# Designing a nanobody against archaeal ribosomal protein eS24

A binder that covers a mixed protein surface has two chemical tasks: it must fit greasy side chains closely, and it must replace the water stripped from the polar groups beside them. The target here, archaeal small ribosomal subunit protein eS24, posed both, with leucines and an isoleucine lying among acidic and basic residues. All structures and binding outcomes below were computed, and no affinity was measured.

Target sequence: MEIEVVSERNNPLLRRVELRIRVEHKGKKTPTRDEVREAIAKIKKVQKDRVIVDYLHSEFGWGVSRGYVKIYDTKKDALEIEEEHILIRNGLIEKKEG

Starting nanobody: DVQLVESGGGLVQPGGSLRLSCAASESIPSDARLAWYRQGPGEQRELVAVILSSGTTLYADSVKGRFTISRDNAKNMVYLLMSNLRPEDTAVYYCNRFEKGPWGQGTQVTVSS

In silico complex, binder last:
Amino acid sequence: MEIEVVSERNNPLLRRVELRIRVEHKGKKTPTRDEVREAIAKIKKVQKDRVIVDYLHSEFGWGVSRGYVKIYDTKKDALEIEEEHILIRNGLIEKKEG
Amino acid sequence: DVQLVESGGGLVQPGGSLRLSCAASESIPSDARLAWYRQGPGEQRELVAVILSSGTTLYADSVKGRFTISRDNAKNMVYLLMSNLRPEDTAVYYCNRFEKGPWGQGTQVTVSS
């Protein structure tokens, strides 16, 4: 897969950088959040546990997905600021017994 | 969707104080994230204060130490206590669930001599 960072915004109040990305995966299935997190961590040279994929939506018929990614200053900041269900989806915390 | 109605704005002198209120049309979950934003003349809307799910509060640097966000779950209200107001705090203030829409009409705060 190939990733393009379409826009980047620094958000010091929320201790994070916010990325809009475009993912090209022609001839392949839509990448998982974990695969995108790993790729973004490599591109931005940060620890994977600082990287949160908020959403990843495939565009119909084109092998392209759009994503919203947050890179927190630290894992602690992510755990403190981000919504619990987003943290669960990104594997930073475990699901509650339910 | 939950409707949020802002009130409490007005004209105040520099150094003054105001308390803004935000009433929700229906119950807001106690762990919901809540925020105040503002939009000054000719400017884009900016985040001013947030209450996180944990109850931790975060503030923009420009208002830190002067503004306090709070909530009253029993009354279904969110507040923004503003003190030591400056002319640059002049804006329409909006309350919302953090990273959610739609936006209300806001409440105008004008700080002028």

Residues are numbered sequentially along each chain, without an antibody numbering scheme. Every substitution was in the binder, and each trial was made from, and compared with, the best design so far.

## Trial 1: R33Y/L58S

In the binder's CDR1 loop, R33 formed a salt bridge with target E83, while L58 in CDR2 lay against target L13 and I81. Replacing both brought a large predicted loss. The model could not place the variant reliably, perhaps because a charge pair and a hydrophobic contact were removed together.

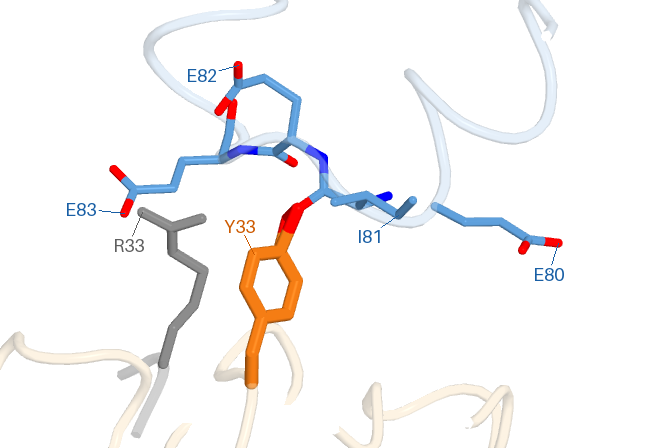
R33Y near target E80, I81, E82 and E83, with the old side chain gray, the new one orange and target residues blue. Here and below, any dashes link polar atoms that lie close in one sampled model; only those that persist from model to model count as bonds in the text.

## Trial 2: R33K/Y59F

Lysine replaced the arginine paired with target E83, and CDR2's Y59, which only grazed target L13, lost its hydroxyl. The pair was predicted to be tolerated, without improvement, and was not kept. K33 hydrogen-bonded to the backbone of target I81 and E82, possibly offsetting the lost salt bridge. F59 remained peripheral.

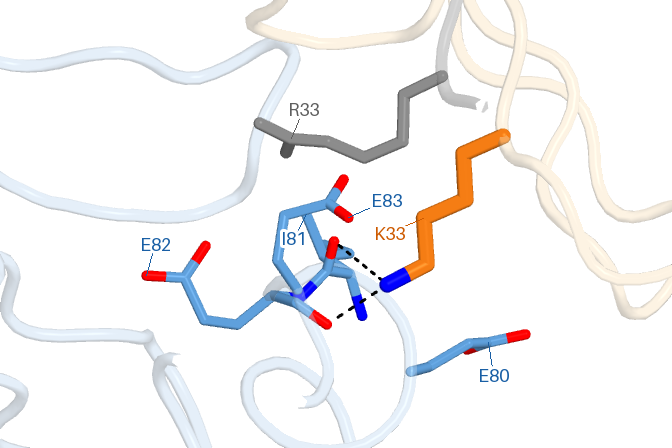
R33K with target residues E80 to E83.

## Trial 3: R33N/E99V

This trial removed the salt bridges from R33 to target E83 and from CDR3's E99 to target R16 and K70. The ranking hardly moved, and the starting design stayed. N33 hydrogen-bonded to target I81 and E83, and binder D31 to target E84 and H85. These bonds may have compensated, although binder L52 lost touch with target E80, and binder L58 with target I81.

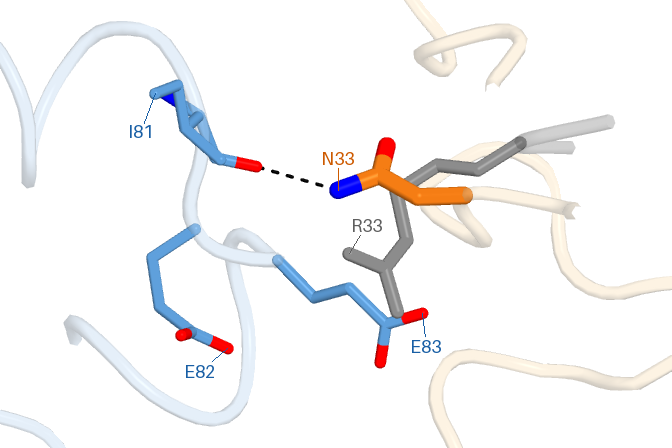
R33N beside target I81, E82 and E83.

## Trial 4: L58A/Y59M/F98Y

L58 covered target L13 and I81, Y59 brushed target L13, and F98 in CDR3 rested on target L14. The variant was predicted to bind much worse and had no dependable pose. Shortening the leucine or adding a hydroxyl near the target's hydrophobic patch could each have been responsible.

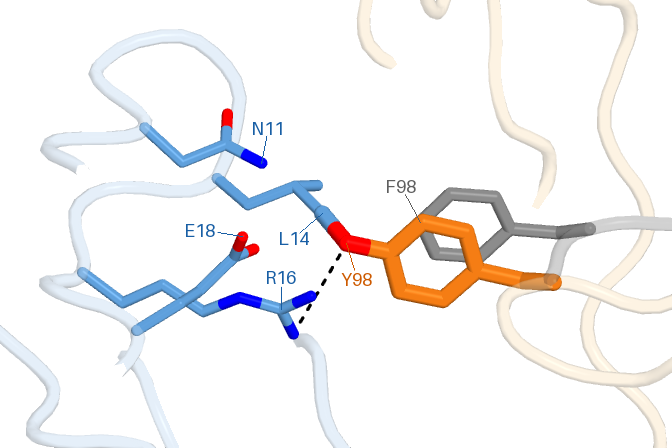
F98Y among target N11, L14, R16 and E18.

## Trial 5: L52F/Y59D

CDR2's L52 sat against target E80 and I81, with Y59 at the edge of the interface. These substitutions ranked far lower, leaving the binding arrangement uncertain. Phenylalanine may have been too bulky, or aspartate unwelcome near target L13.

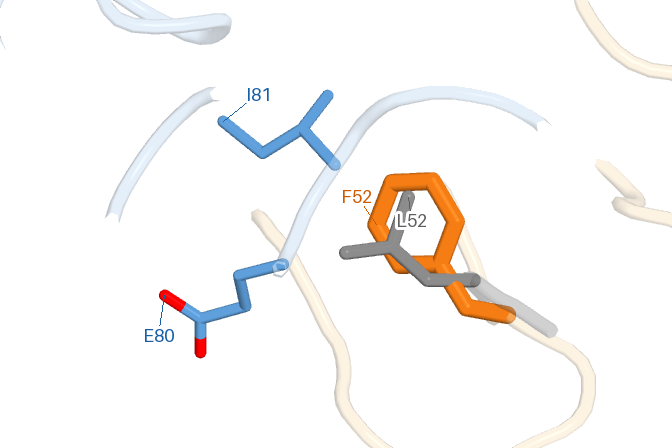
L52F overlaid on the earlier design's pose, with target E80 and I81.

## Trial 6: R33N/L58W

Asparagine again replaced the partner of target E83, while tryptophan replaced the leucine spanning target L13 and I81. The result was a large predicted loss, with no trustworthy complex. Since N33 had been tolerated in trial 3, tryptophan was the likelier cause.

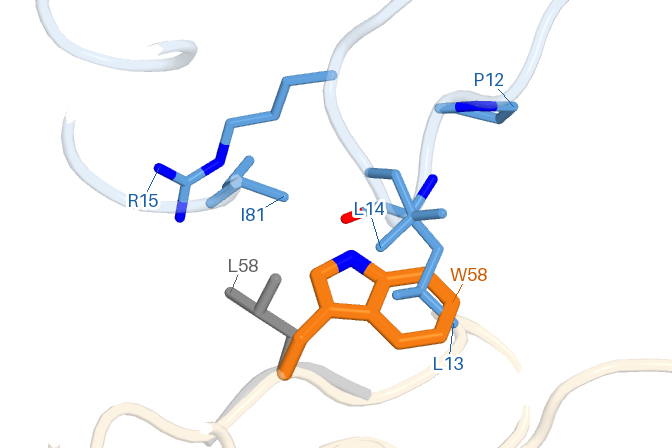
L58W overlaid on the earlier design's pose, with target L13, L14, R15 and I81.

## Trial 7: R33I/F98W

R33 had paired with target E83, and F98 had touched target L14. By the model, the variant was less likely to bind, and its placement was uncertain. Isoleucine cannot hydrogen-bond through its side chain, and tryptophan may have crowded target L14.

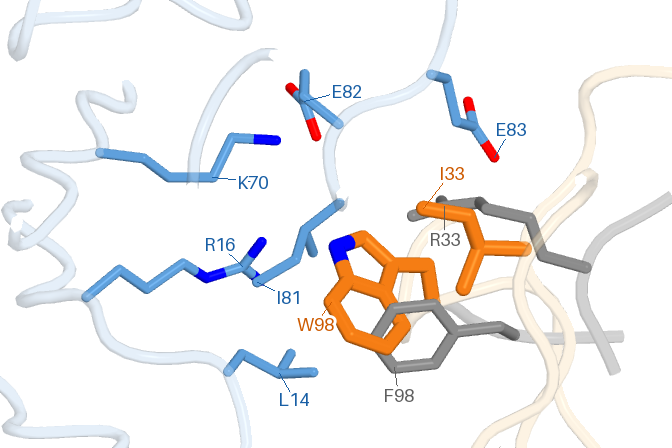
R33I/F98W with target L14, R16, K70 and I81 to E83.

## Trial 8: R33H/F98I

The same positions, facing target E83 and L14, now received histidine and isoleucine. This gave a predicted gain, and the variant became the best design so far. H33 hydrogen-bonded to the backbone of target I81, I98 kept the contact with target L14, and binder V50 reached target L13. The smaller residue at 98 may have let the surfaces settle together, though neither substitution was tested alone. Binder E99 also came near the like charges of target E18 and D54.

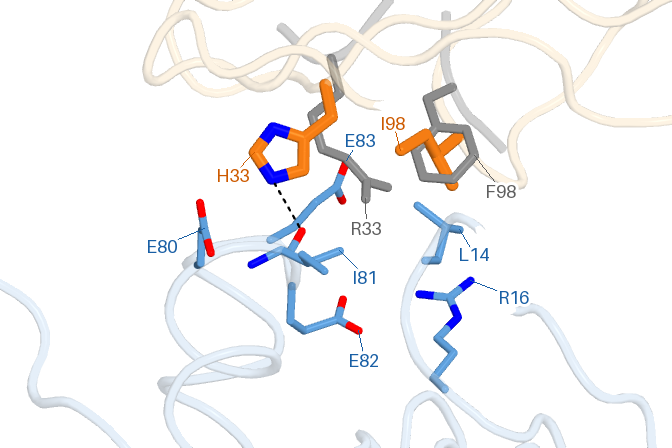
R33H/F98I with target L14, R16 and E80 to E83.

## Trial 9: E99G/K100Y

In CDR3, E99 formed salt bridges with target R16 and K70 and hydrogen-bonded to target Y68, while K100 skimmed target E83. Changing both was predicted to be damaging. Neither new residue held a lasting contact, and a new hydrogen bond from binder D31 to target H85 apparently did not make up the difference.

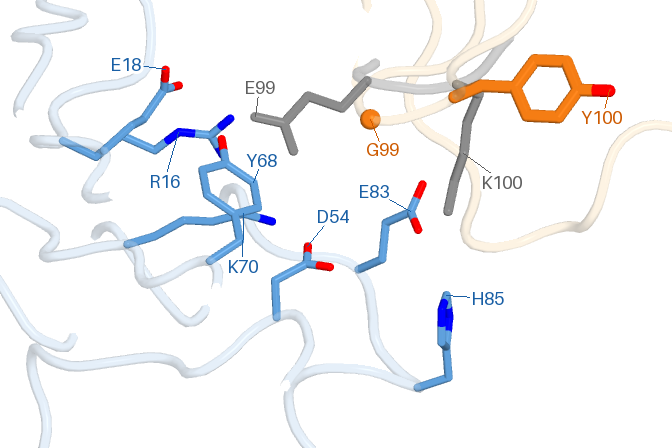
E99G/K100Y with target R16, Y68, K70 and E83.

## Trial 10: D31E/V50Q/L52M

D31 in CDR1 had no persistent partner, whereas CDR2's V50 touched target L13 and L52 touched target E80 and I81. The variant ranked far lower and could not be positioned with confidence. A polar glutamine against leucine was one plausible cost, and the altered shape at 52 another.

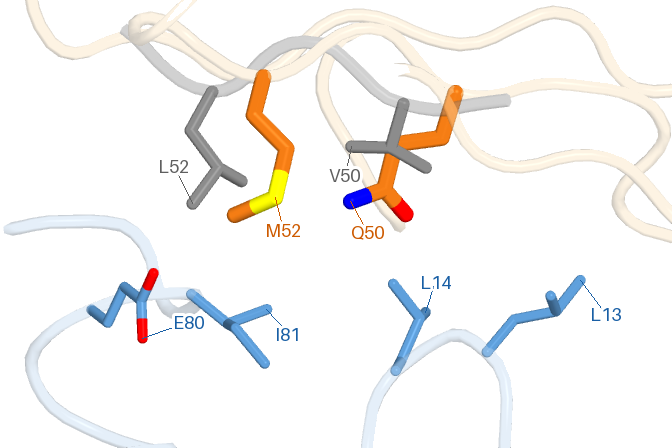
V50Q/L52M with target L13, L14, E80 and I81.

## Trial 11: L58H/I98F

Histidine replaced the leucine against target L13 and I81, and the residue on target L14 reverted to phenylalanine. Predicted binding fell sharply, and no reliable pose emerged. The starting design had accommodated F98, so the polar ring at 58 was the stronger suspect.

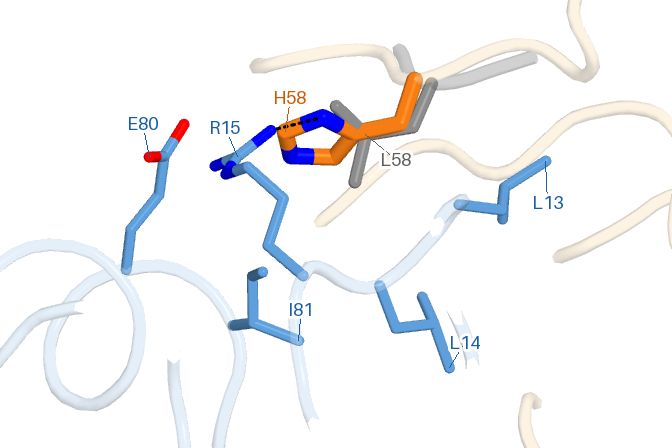
L58H with target L13, L14, R15 and I81.

## Trial 12: H33W/L52P

H33 bonded to the backbone of target I81, and L52 lay against that residue and target E80. The substitutions were predicted to be severely damaging, with the complex left unresolved. Tryptophan may not have fitted, and proline may have distorted CDR2.

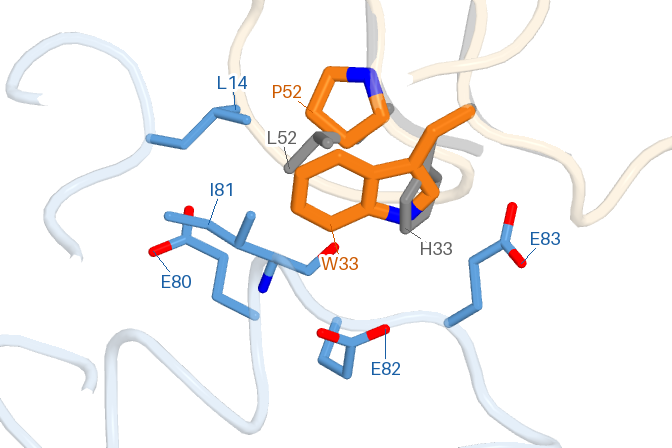
H33W/L52P overlaid on the earlier design's pose, with target L14 and E80 to E83.

## Trial 13: H33R/T56S/E99N

H33 held the backbone of target I81, CDR2's T56 grazed target E80, and E99 engaged target R16, Y68 and K70. The model judged this variant far less likely to bind and gave it no firm placement. Restoring arginine while removing the acid may have left too much positive charge near target R16 and K70.

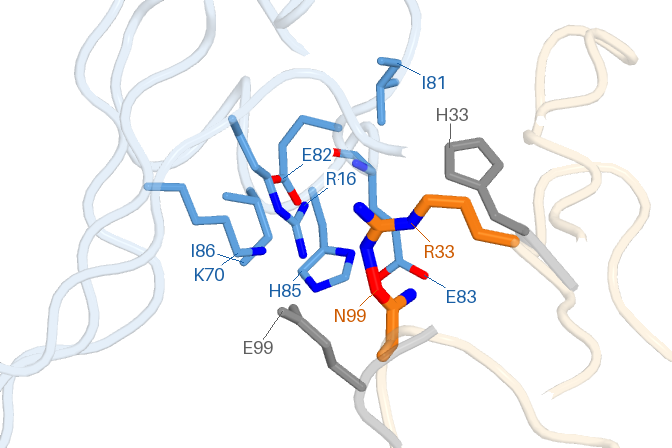
H33R/E99N overlaid on the earlier design's pose, with target R16, K70 and I81 to E83.

## Trial 14: D31I/A32K/H33R

In CDR1, D31 and A32 had no lasting target contacts, and H33 bonded to the backbone of target I81. Together the substitutions produced a large predicted gain, making this the best design so far.

K32 hydrogen-bonded to the backbone of target L79, E80 and E82, near the end of a helix, where exposed carbonyls suit a positive amine. R33 kept the bond to target I81 and formed salt bridges with target E82 and E83, despite lying near target R16 and K70. Binder T56 gained a hydrogen bond to target E80, while I31 found no partner. A more positive CDR1 probably complemented this acidic stretch, but the individual contributions were not separated.

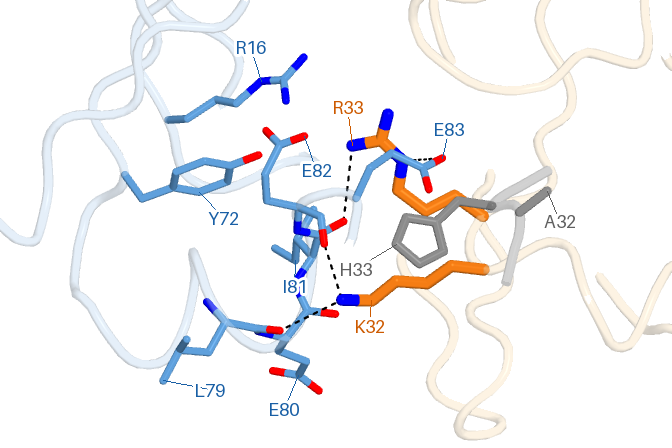
A32K/H33R with target R16, Y72 and L79 to E83.

## Trial 15: L58V/E99K

The leucine on target L13 and I81 was shortened, and the charge facing target R16 and K70 was reversed. The variant ranked much lower, without a credible pose. Charge repulsion and poorer hydrophobic coverage were both plausible causes.

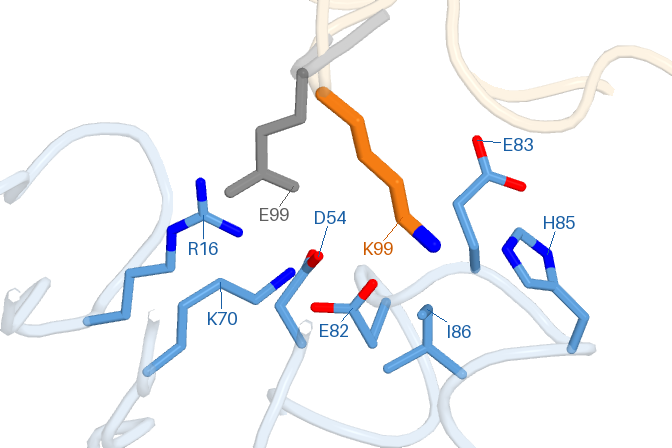
E99K overlaid on the earlier design's pose, with target R16, D54, K70 and E82.

## Trial 16: R33K/Y59W/K100T

R33 bridged target E82 and E83, Y59 lightly touched target L13, and K100 now rested against target E83. A large predicted loss followed. K33 retained target I81 and E83 but not E82, T100 made no stable contact, and binder K32 shifted its packing from target E82 to E83. W59 stayed marginal. Lysine had been tolerated in trial 2, so any need for arginine probably depended on its neighbors.

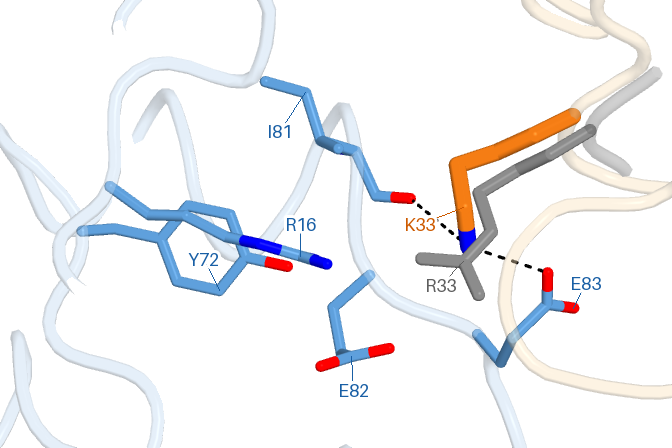
R33K with target R16, Y72 and I81 to E83.

## Trial 17: L52H/E99Q

Histidine replaced the leucine on target E80 and I81, and glutamine neutralized the partner of target R16 and K70. The variant was predicted to bind far worse, and its position was indeterminate. Lost hydrophobic contact, lost salt bridges or both could explain this.

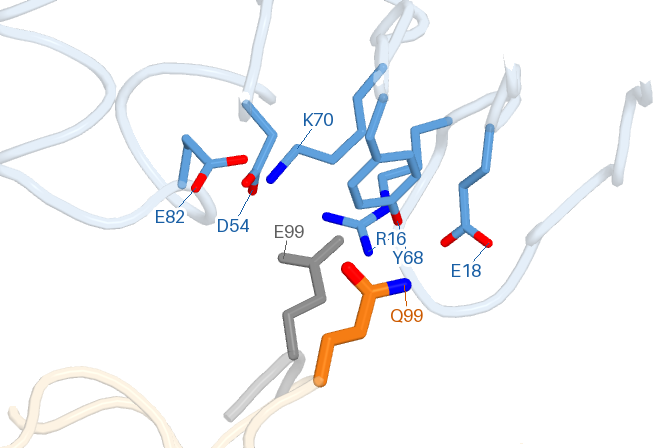
E99Q overlaid on the earlier design's pose, with target R16, E18, Y68 and K70.

## Trial 18: L58I/Y59K

L58, spanning target L13 and I81, became its isomer, and Y59, just reaching target L13, became lysine. The pair was predicted to be strongly damaging. I58 touched target L13 but not I81, while binder V50 and T56 lost their contacts with target L13 and E80, respectively. Branching nearer the backbone may have spoiled the fit, though K59, still peripheral, could have contributed.

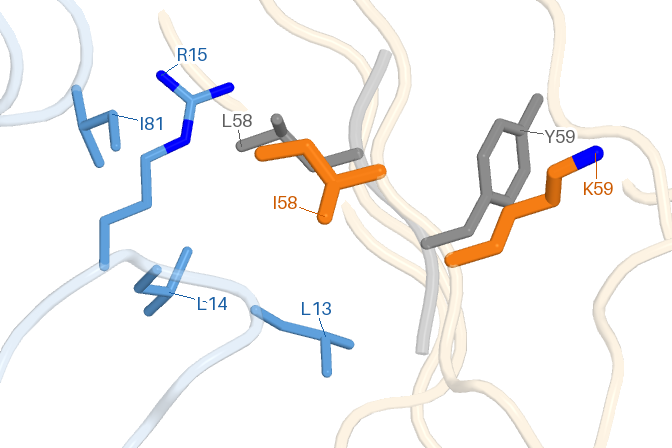
L58I/Y59K with target L13, L14, R15 and I81.

## What the target asks of a binder

The best design overall came from trial 14 and differed from the start by D31I/A32K/F98I. It ranked far higher than the starting nanobody, with a confidently modelled interface.

Final nanobody: DVQLVESGGGLVQPGGSLRLSCAASESIPSIKRLAWYRQGPGEQRELVAVILSSGTTLYADSVKGRFTISRDNAKNMVYLLMSNLRPEDTAVYYCNRIEKGPWGQGTQVTVSS

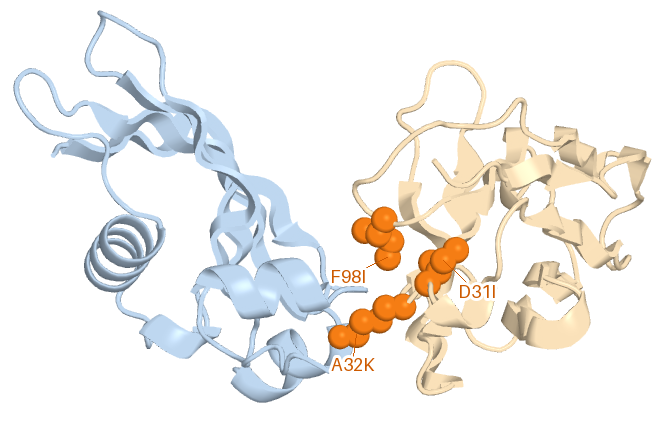
The final complex, with the target pale blue, the binder pale orange and side chains that differ from the start as orange spheres.

The predictions favored an aliphatic surface over target L13, L14 and I81, supplied by binder framework residue L47 together with V50, L52, L58 and I98. Every variant that replaced L52 or L58 ranked far lower, although each carried other substitutions too.

Along target L79 to E83, they favored positive charge and hydrogen-bond donors: binder K32 and R33, supported by T56 and K100. Position 33 accepted several polar residues that reached the backbone of target I81. Opposite target R16, Y68 and K70, glutamate at 99 was preferred, though valine was tolerated once in a shifted interface.

The model's results argued against reshaping the two CDR2 leucines, putting tyrosine, tryptophan or isoleucine at 33, enlarging residue 98, or placing positive charge at 99.